Designing a minibinder for an auxin-induced SAUR protein

The starting design is a helical minibinder of 94 residues, modelled against an auxin-induced SAUR protein from flowering plants (Mesangiospermae). Every structure here is computer-generated, and effects on binding are predicted by scoring those structures rather than measured.

Target sequence: MAILRMIKKSSATRDIPKGHFAVYVGEMQKKRFMIPISFLSEPLFQDLLSQAEEEFGFDHPMGGVTIPCSEDLFIDVTSRLRK

Starting design: SELEKLEKKLLKLIKKAEKLASESLSLREVKERIIDIYDQAEEVEELIEKAAGEDEELARRLITTARIFKTYLEQELEQVEEEIEEEEEEEENN

Predicted structure:
Amino acid sequence: MAILRMIKKSSATRDIPKGHFAVYVGEMQKKRFMIPISFLSEPLFQDLLSQAEEEFGFDHPMGGVTIPCSEDLFIDVTSRLRK
Amino acid sequence: SELEKLEKKLLKLIKKAEKLASESLSLREVKERIIDIYDQAEEVEELIEKAAGEDEELARRLITTARIFKTYLEQELEQVEEEIEEEEEEEENN
Repeated sequence: MAILRMIKKSSATRDIPKGHFAVYVGEMQKKRFMIPISFLSEPLFQDLLSQAEEEFGFDHPMGGVTIPCSEDLFIDVTSRLRK
Repeated sequence: SELEKLEKKLLKLIKKAEKLASESLSLREVKERIIDIYDQAEEVEELIEKAAGEDEELARRLITTARIFKTYLEQELEQVEEEIEEEEEEEENN
């Protein structure tokens, strides 16, 4: 495996709460959401990410995750996880 | 199965990273923990790829999860490195 390379810091990510990561969601215009890292352990969220990657691939500019699914689907899945 | 074992390992790594965000540790300790977790996540991802024949759908889901988790860890490491630099600058000015 390649050595983890420390890249120069990009645009500021300091407004992201500890234990969260940014996701950009949308099929045309992207909206930014802050997601707890614990959502990665949830099968519903993993399925959402897997389907998005399979269809569109992932693009991680500026240290965020881009999910090209509809905003409505994303909100529905995440609202279920918060309960 | 091997994939189920690897899934449990990946979920434990995610849990460790979540706990790290709330612990009271020195910046250097946090940095060391992030690097260790990242290296383990890479190993788990490689093992999932080798075991994918057991269940291709589960393997794909876990690989996606591992990749996103590693991206999160890279972001956290960058932030910690910045904080270490700020702390060192403050010590020099004092």

The binder lays its third helix across the target, with support from its first. Binder Thr65, Ile68, Phe69 and Tyr72 cover a hydrophobic patch that includes target Ile37, Leu40, Leu49, Phe58 and Val65. Around it, binder Arg61, Arg67, Glu82 and Glu83 form salt bridges with target Asp47, Glu53, Lys9 and Lys18, respectively. All replacements are in the binder, and each design builds on the best one so far, called the parent sequence.

What happens with Leu11→Ser and Arg60→Leu? Leu11 rests against target Ser41, while Arg60 only grazes target Glu54.

Result: Predicted binding is essentially unchanged, and the parent sequence stays. Ser11 scarcely reaches target Ser41, whereas Leu60 settles against target Glu54. A small loss and a small gain may cancel.

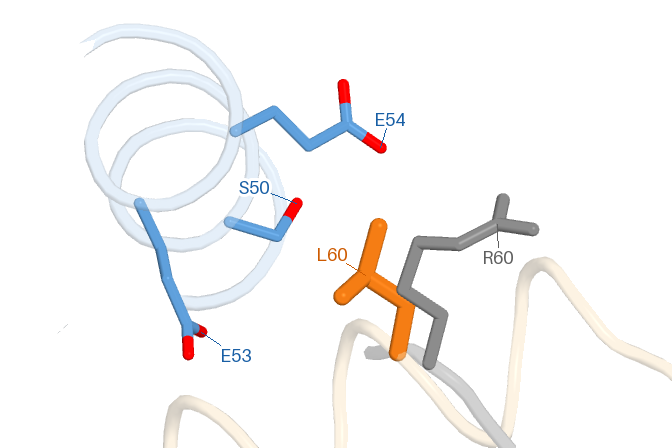
Arg60→Leu is shown with the old side chain in gray, the new one in orange, and target Ser50, Glu53 and Glu54 in blue. In every panel, a dashed line is a polar contact in that particular model; the discussion ignores those that don't recur across predictions.

How does a design with Leu62→Glu and Glu82→Ile fare? Leu62 brushes target Gln46, and Glu82 pairs with target Lys9.

Result: It is far superior by the score and becomes the parent sequence. Neither new side chain makes much contact, but the binder shifts position. Its Thr64 now meets target Phe56, and its Arg61 and Thr65 gain hydrogen bonds to target Ser50 and Gln46, respectively. The benefit probably lies in this new seating, though neither replacement can be credited alone.

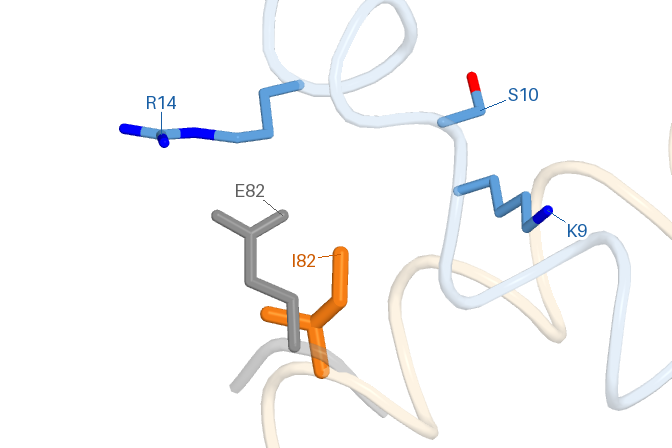
Glu82→Ile is shown with target Lys9, Ser10 and Arg14.

What about Thr65→Val, Ile68→Phe, Thr71→Val and Tyr72→Phe together? Thr65 hydrogen-bonds to target Gln46, Ile68 sits amid the hydrophobic patch, Thr71 touches target Val65, and Tyr72 covers target Gly19, His20, Phe21 and Ile37.

Result: The modelled interaction gets much weaker. Valine at binder position 65 cannot make the side-chain hydrogen bond, and Phe68 reaches target Ile67 while leaving Phe21 and Phe56. A ring may fit poorly there, but the four effects are entangled.

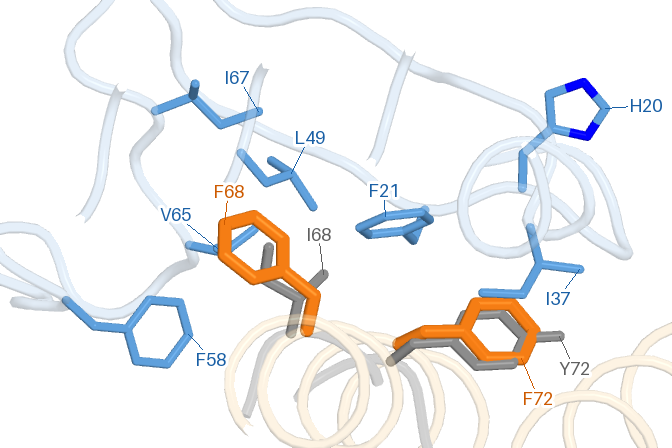
Ile68→Phe and Tyr72→Phe appear with target residues including Phe21, Ile37, Leu49 and Ile67.

What do Arg61→Lys and Ile68→Leu do? Arg61 hydrogen-bonds to target Gln46 and Ser50, and Ile68 contacts target Phe21, Leu40, Leu49, Phe56, Phe58 and Val65.

Result: They are predicted to impair binding severely. Lys61 still touches target Gln46 but makes neither hydrogen bond, and Leu68 misses target Phe21 and Phe56. Charge and hydrophobicity are preserved, so side-chain shape probably matters.

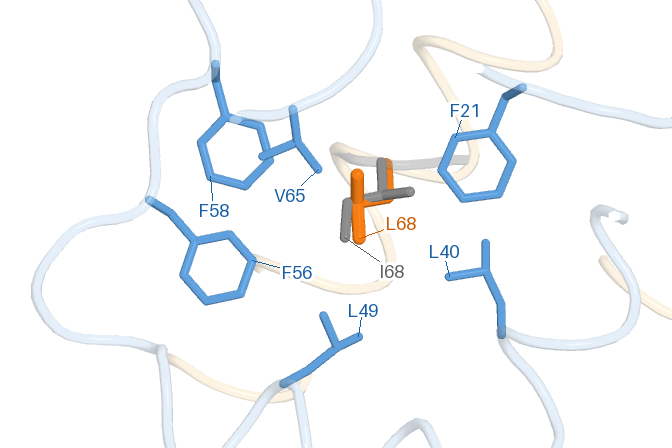
Ile68→Leu is drawn among target Phe21, Leu40, Leu49, Phe56, Phe58 and Val65.

Suppose Ile68→Leu comes with Thr71→Val instead? Both original residues touch target Val65.

Result: This design is far inferior by the score. Leu68 loses target Phe56 and Phe58, although Val71 picks up the latter. Leucine is common to this design and the previous one, suggesting that isoleucine's branch near the backbone suits the patch better.

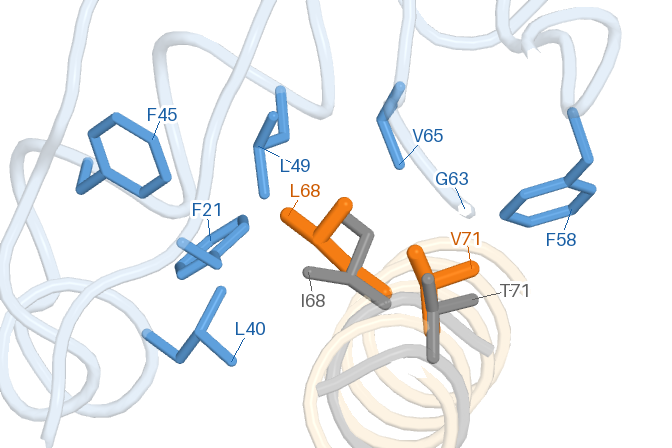
Ile68→Leu and Thr71→Val are shown with target residues including Phe21, Leu40, Phe58 and Val65.

What follows from Arg60→Lys, Tyr72→Met, Leu77→Gln and Glu85→Val? Arg60 now grazes target Ala52, and Tyr72 covers target Gly19 to Phe21 and Ile37. Leu77 lies against target Ile3, Leu4 and Ile7, while Glu85 pairs with target Lys8.

Result: The set is predicted to diminish binding. The binder shifts, and Lys60 gains a salt bridge to target Glu54, but Met72 loses target Gly19 and His20, and Gln77 and Val85 disengage. The lost contacts may outweigh the new bridge, especially as binder Glu57 approaches the like charge of target Glu54.

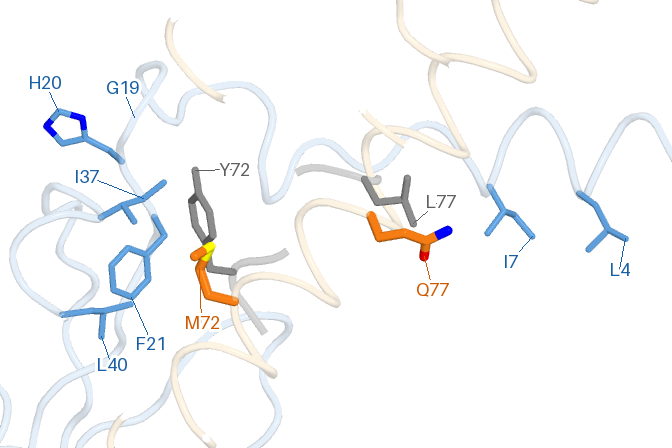
Tyr72→Met and Leu77→Gln appear with target residues including Leu4, Ile7, His20 and Phe21.

How do Glu18→Asp and Glu57→Lys affect things? Glu18 leans on target Ser38, and Glu57 has no lasting contact.

Result: The modelled interaction gets weaker. Asp18 touches target Ile37 instead, Lys57 stays free, and the third helix loses contacts at positions 68, 71 and 75. The shorter acid may alter the seating, but the contacts give no clear cause.

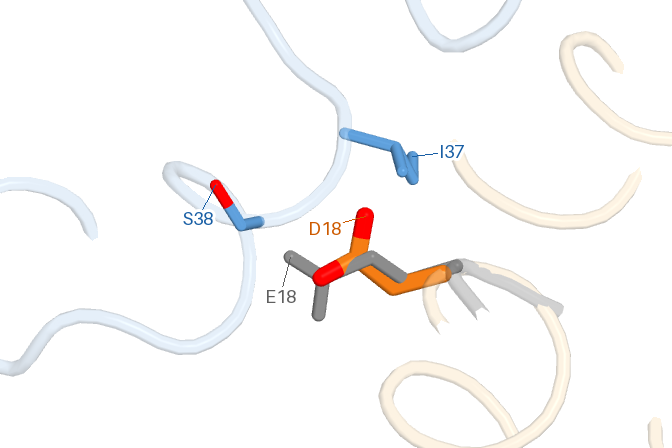
Glu18→Asp is shown beside target Ile37 and Ser38.

What comes of Ser24→His, Leu25→Ile, Arg67→Met and Tyr72→Phe? The first two are loop residues without stable contacts, Arg67 lies against target Phe58, and Tyr72 covers the surface around target His20.

Result: The combination is predicted to impair binding greatly. Phe72 keeps tyrosine's contacts, but Met67 lets go of target Phe58, and binder Arg61 loses target Gln46 and Ser50. The trouble therefore seems to lie outside position 72.

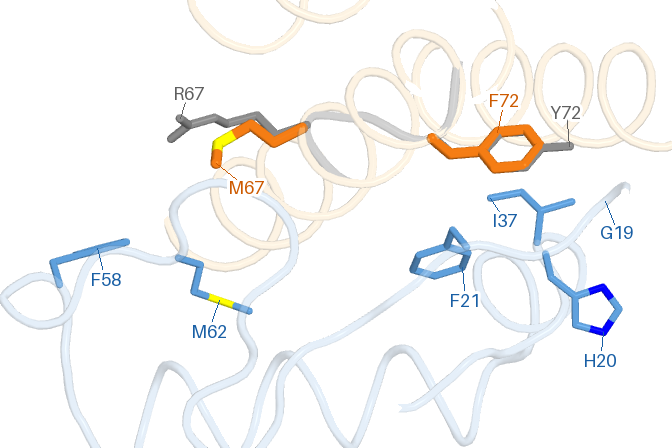
Tyr72→Phe and Arg67→Met are drawn with target residues including His20, Phe21, Ile37 and Phe58.

And Thr71→Val with Tyr72→Phe, on their own? Thr71 meets target Val65, and Tyr72 meets target Gly19 to Phe21 and Ile37.

Result: The design is level by the score, so the parent sequence is kept. Phe72 holds the same partners, and Val71 adds target Phe58 and Gly64, while binder Ile68 gives up target Phe56 and Phe58. Both hydroxyls appear dispensable, which points to the accompanying replacements as the cause of the earlier setbacks.

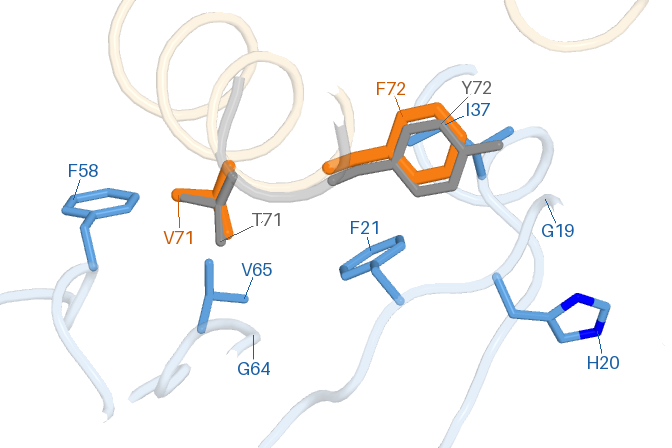
Tyr72→Phe and Thr71→Val appear with target residues including Phe21, Ile37, Phe58 and Val65.

Where do Arg60→Ile and Glu78→Ile lead? Arg60 skims target Ala52, while Glu78 touches target Ile7 and hydrogen-bonds to the backbone of target Ser10.

Result: By the score, this design is inferior. Neither isoleucine finds a steady partner, and binder positions 68, 71 and 75 lose contacts. Removing the hydrogen bond may loosen this parent's fit.

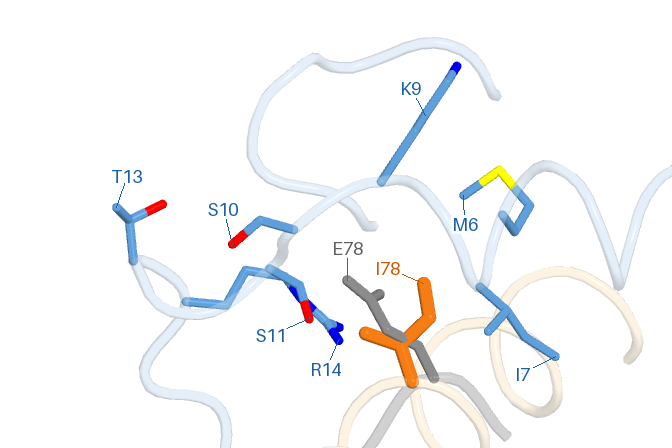
Glu78→Ile is shown with target residues including Ile7, Lys9 and Ser10.

What is the effect of Leu11→Gln, Asp55→Asn, Thr65→Ile and Thr71→Val? Leu11 touches target Ser41, and Asp55 sits in a loop without a partner. Thr65 contacts target Leu40 and Gln46, and Thr71 meets target Val65.

Result: These replacements are predicted to boost binding, and all four enter the parent sequence. Gln11 hydrogen-bonds to target Ser41 and the backbone of target Leu40. Ile65 nestles against target Leu40, Gln46 and Leu49, Val71 adds target Phe58 and Gly64, and Asn55 stays free. Binder Arg61 loses its hydrogen bonds, so those seem inessential. Positions 11 and 65 are plausible sources of the gain, though neither is isolated.

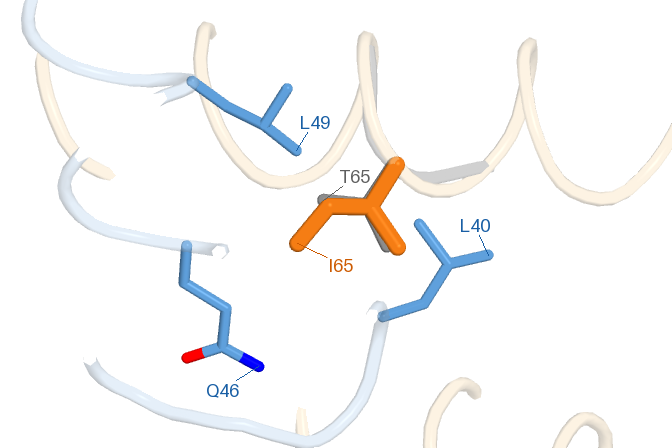
Thr65→Ile is drawn with target Leu40, Gln46 and Leu49.

How does this parent respond to Lys15→Tyr, Arg61→Ala, Ile65→Glu and Glu78→Asp? Lys15 brushes target Ser41, Arg61 touches target Gln46, Ile65 reaches target Leu40, Gln46 and Leu49, and Glu78 now lacks a stable partner.

Result: The modelled interaction gets far weaker. Glu65 hydrogen-bonds to target Gln46 but loses Leu49, Ala61 hardly reaches the target, and Tyr15 and Asp78 are unengaged. Placing a charge beside the target's leucines is probably part of the cost.

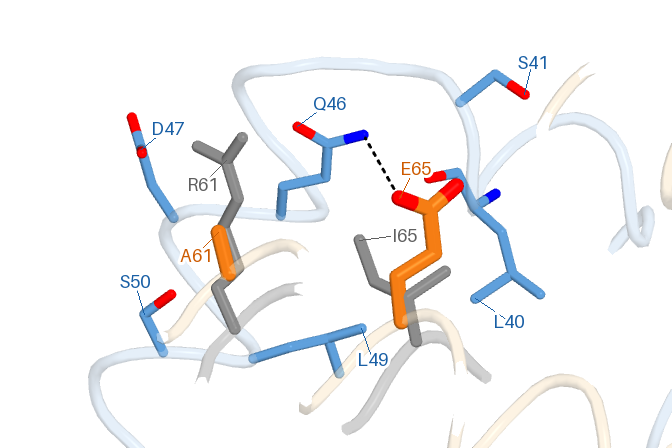
Ile65→Glu and Arg61→Ala appear with target residues including Leu40, Gln46, Leu49 and Ser50.

What if the replacements are Arg67→Gln and Gln75→Met? Arg67 rests on target Phe58, while Gln75 touches target Thr13 and Ile16 and hydrogen-bonds to the backbone of target His20.

Result: Predicted binding holds about steady, and the parent sequence remains. Gln67 still meets target Phe58, suggesting that the positive charge is unnecessary. Met75 lies against target Thr13 and Gly63, perhaps offsetting the lost hydrogen bond.

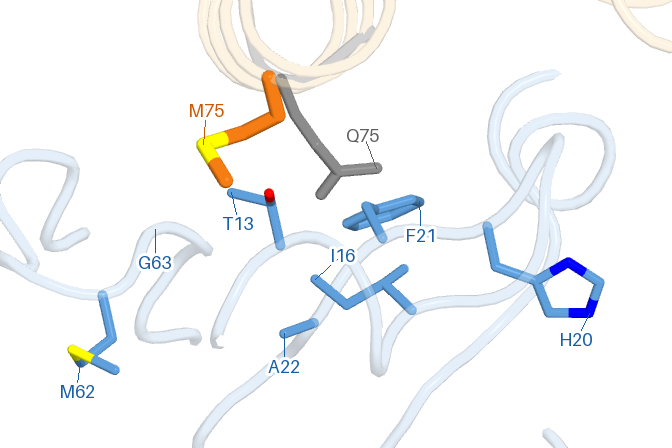
Gln75→Met is shown with target residues including Thr13, Ile16, His20 and Gly63.

What do Ala21→Pro and Ile65→Ala bring? Ala21 has no lasting contact, whereas Ile65 spans target Leu40, Gln46 and Leu49.

Result: They are predicted to diminish binding sharply. Ala65 only skims target Leu40, probably leaving a gap. Pro21 finds no partner and may also disturb the first helix, since proline lacks the amide hydrogen used in helical bonding.

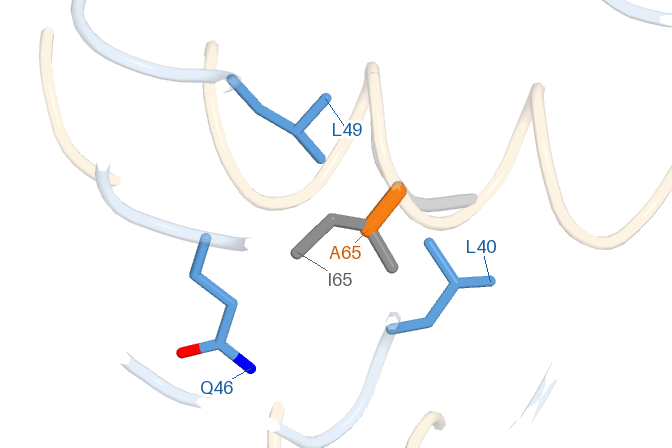
Ile65→Ala appears beside target Leu40, Gln46 and Leu49.

How about Ile65→Val, Tyr72→His, Glu78→Leu and Glu86→Arg? Ile65 and Tyr72 cover the hydrophobic patch, Glu78 is free, and Glu86 forms a salt bridge with target Arg14.

Result: The design is greatly inferior by the score. Binder Val65 retains only target Leu40, His72 hydrogen-bonds to the backbone of target His20, Leu78 grazes target Ser10, and Arg86 loses the bridge. Shorter reach at 65 and reversed charge at 86 could both contribute.

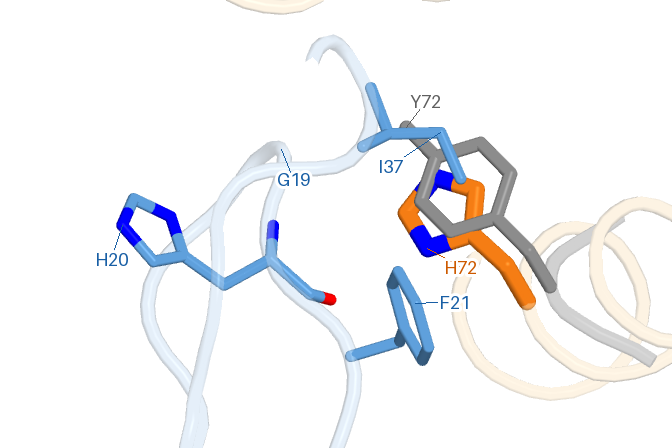
Tyr72→His is drawn with target Gly19, His20, Phe21 and Ile37.

What changes with Arg67→Pro and Glu76→Arg? Arg67 lies against target Phe58, and Glu76 just reaches target Gly19.

Result: The modelled interaction becomes much weaker. Pro67 touches target His60 instead, Arg76 is unengaged, and binder Arg61 and Thr64 leave target Gln46 and Phe56, respectively. Proline likely distorts the main binding helix.

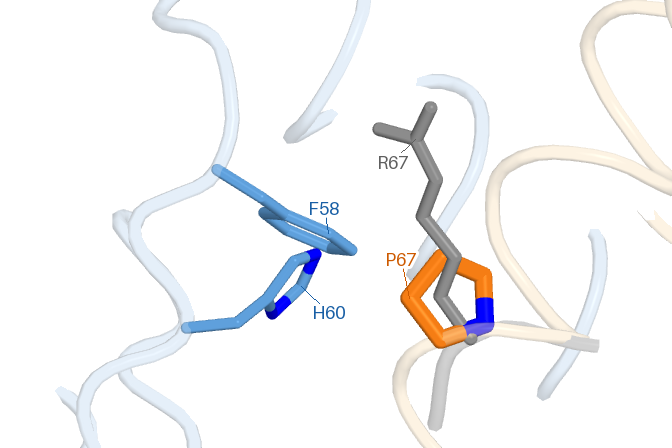
Arg67→Pro is shown with target Phe58 and His60.

How do Gln11→Leu and Ile68→Phe fare? Gln11 hydrogen-bonds to target Leu40 and Ser41, and Ile68 contacts target Phe21, Leu40, Leu49 and Val65.

Result: The pair is predicted to impair binding heavily. Leu11 cannot make those hydrogen bonds. Phe68 keeps isoleucine's partners and adds target Ile67, yet binder Ile65 loses target Leu40, so the bulkier ring may displace its neighbour.

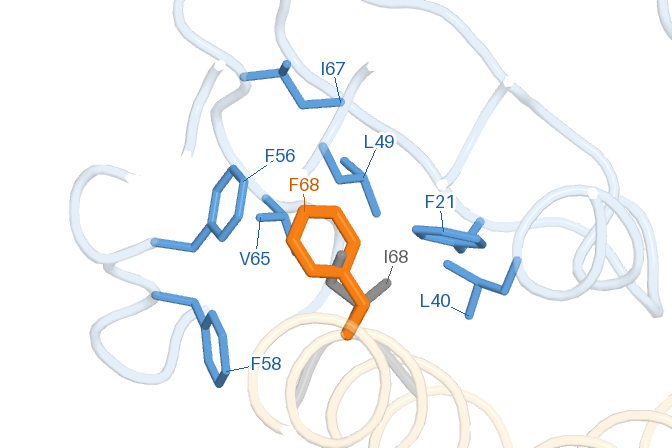
Ile68→Phe appears among target residues including Phe21, Leu40, Leu49, Val65 and Ile67.

What happens with Thr64→Tyr, Ile65→Thr, Gln75→Leu and Glu86→Gln? Thr64 touches target Phe56, Ile65 spans target Leu40, Gln46 and Leu49, Gln75 bonds to target His20, and Glu86 pairs with target Arg14.

Result: This design is far inferior by the score. Tyr64 adds target Phe58, but Thr65 keeps only target Leu40, Leu75 makes just glancing contacts, and Gln86 loses the salt bridge. Together these losses probably outweigh the added aromatic contact.

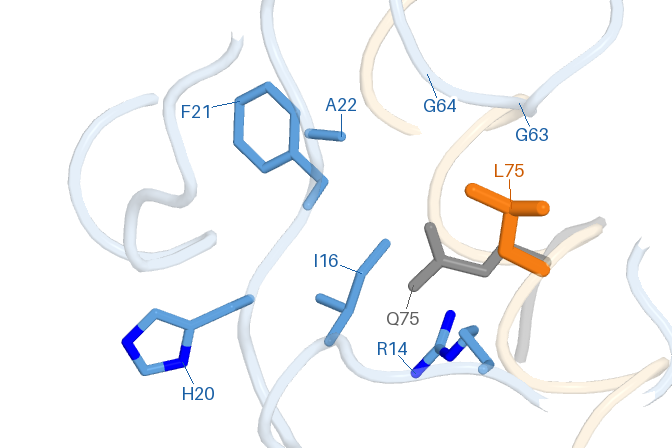
Gln75→Leu is drawn with target residues including Arg14, Ile16, His20 and Gly63.

The best design overall carries Leu11→Gln, Asp55→Asn, Leu62→Glu, Thr65→Ile, Thr71→Val and Glu82→Ile. It is far superior to the start by the score, and its interface is predicted with confidence.

Final design: SELEKLEKKLQKLIKKAEKLASESLSLREVKERIIDIYDQAEEVEELIEKAAGENEELARREITIARIFKVYLEQELEQVEIEIEEEEEEEENN

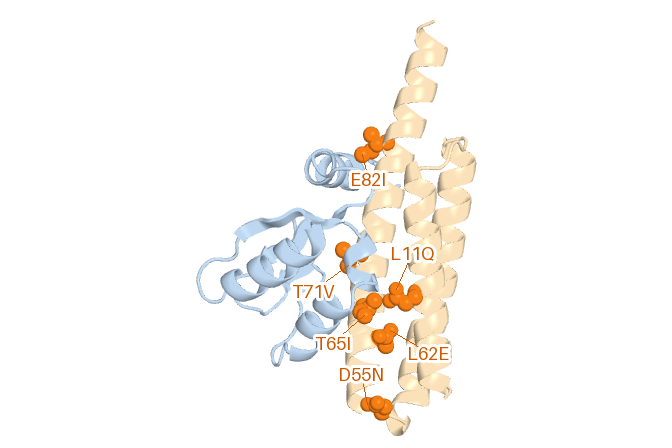
The whole final complex shows the target in pale blue and the binder in pale orange, with side chains that differ from the start as orange spheres.

What does this target want from a binder? The predictions favor an unbroken helix that lays well-fitted hydrophobic side chains over target Phe21, Ile37, Leu40, Leu49 and Val65. That means isoleucine at binder positions 65 and 68, valine or threonine at 71, and tyrosine or phenylalanine at 72. Position 67 appears to need contact with target Phe58 more than charge. At the rim, the favored design has Gln11 hydrogen-bonding to target Leu40 and Ser41, and Glu86 pairing with target Arg14. It also keeps Glu62 and Ile82, which together seem to help by changing how the binder sits.

Because replacements come in groups, the warnings are inferences too. The predictions disfavor designs with a shorter or charged residue at 65, leucine or phenylalanine at 68, no acid at 86, or proline within the contacting helices.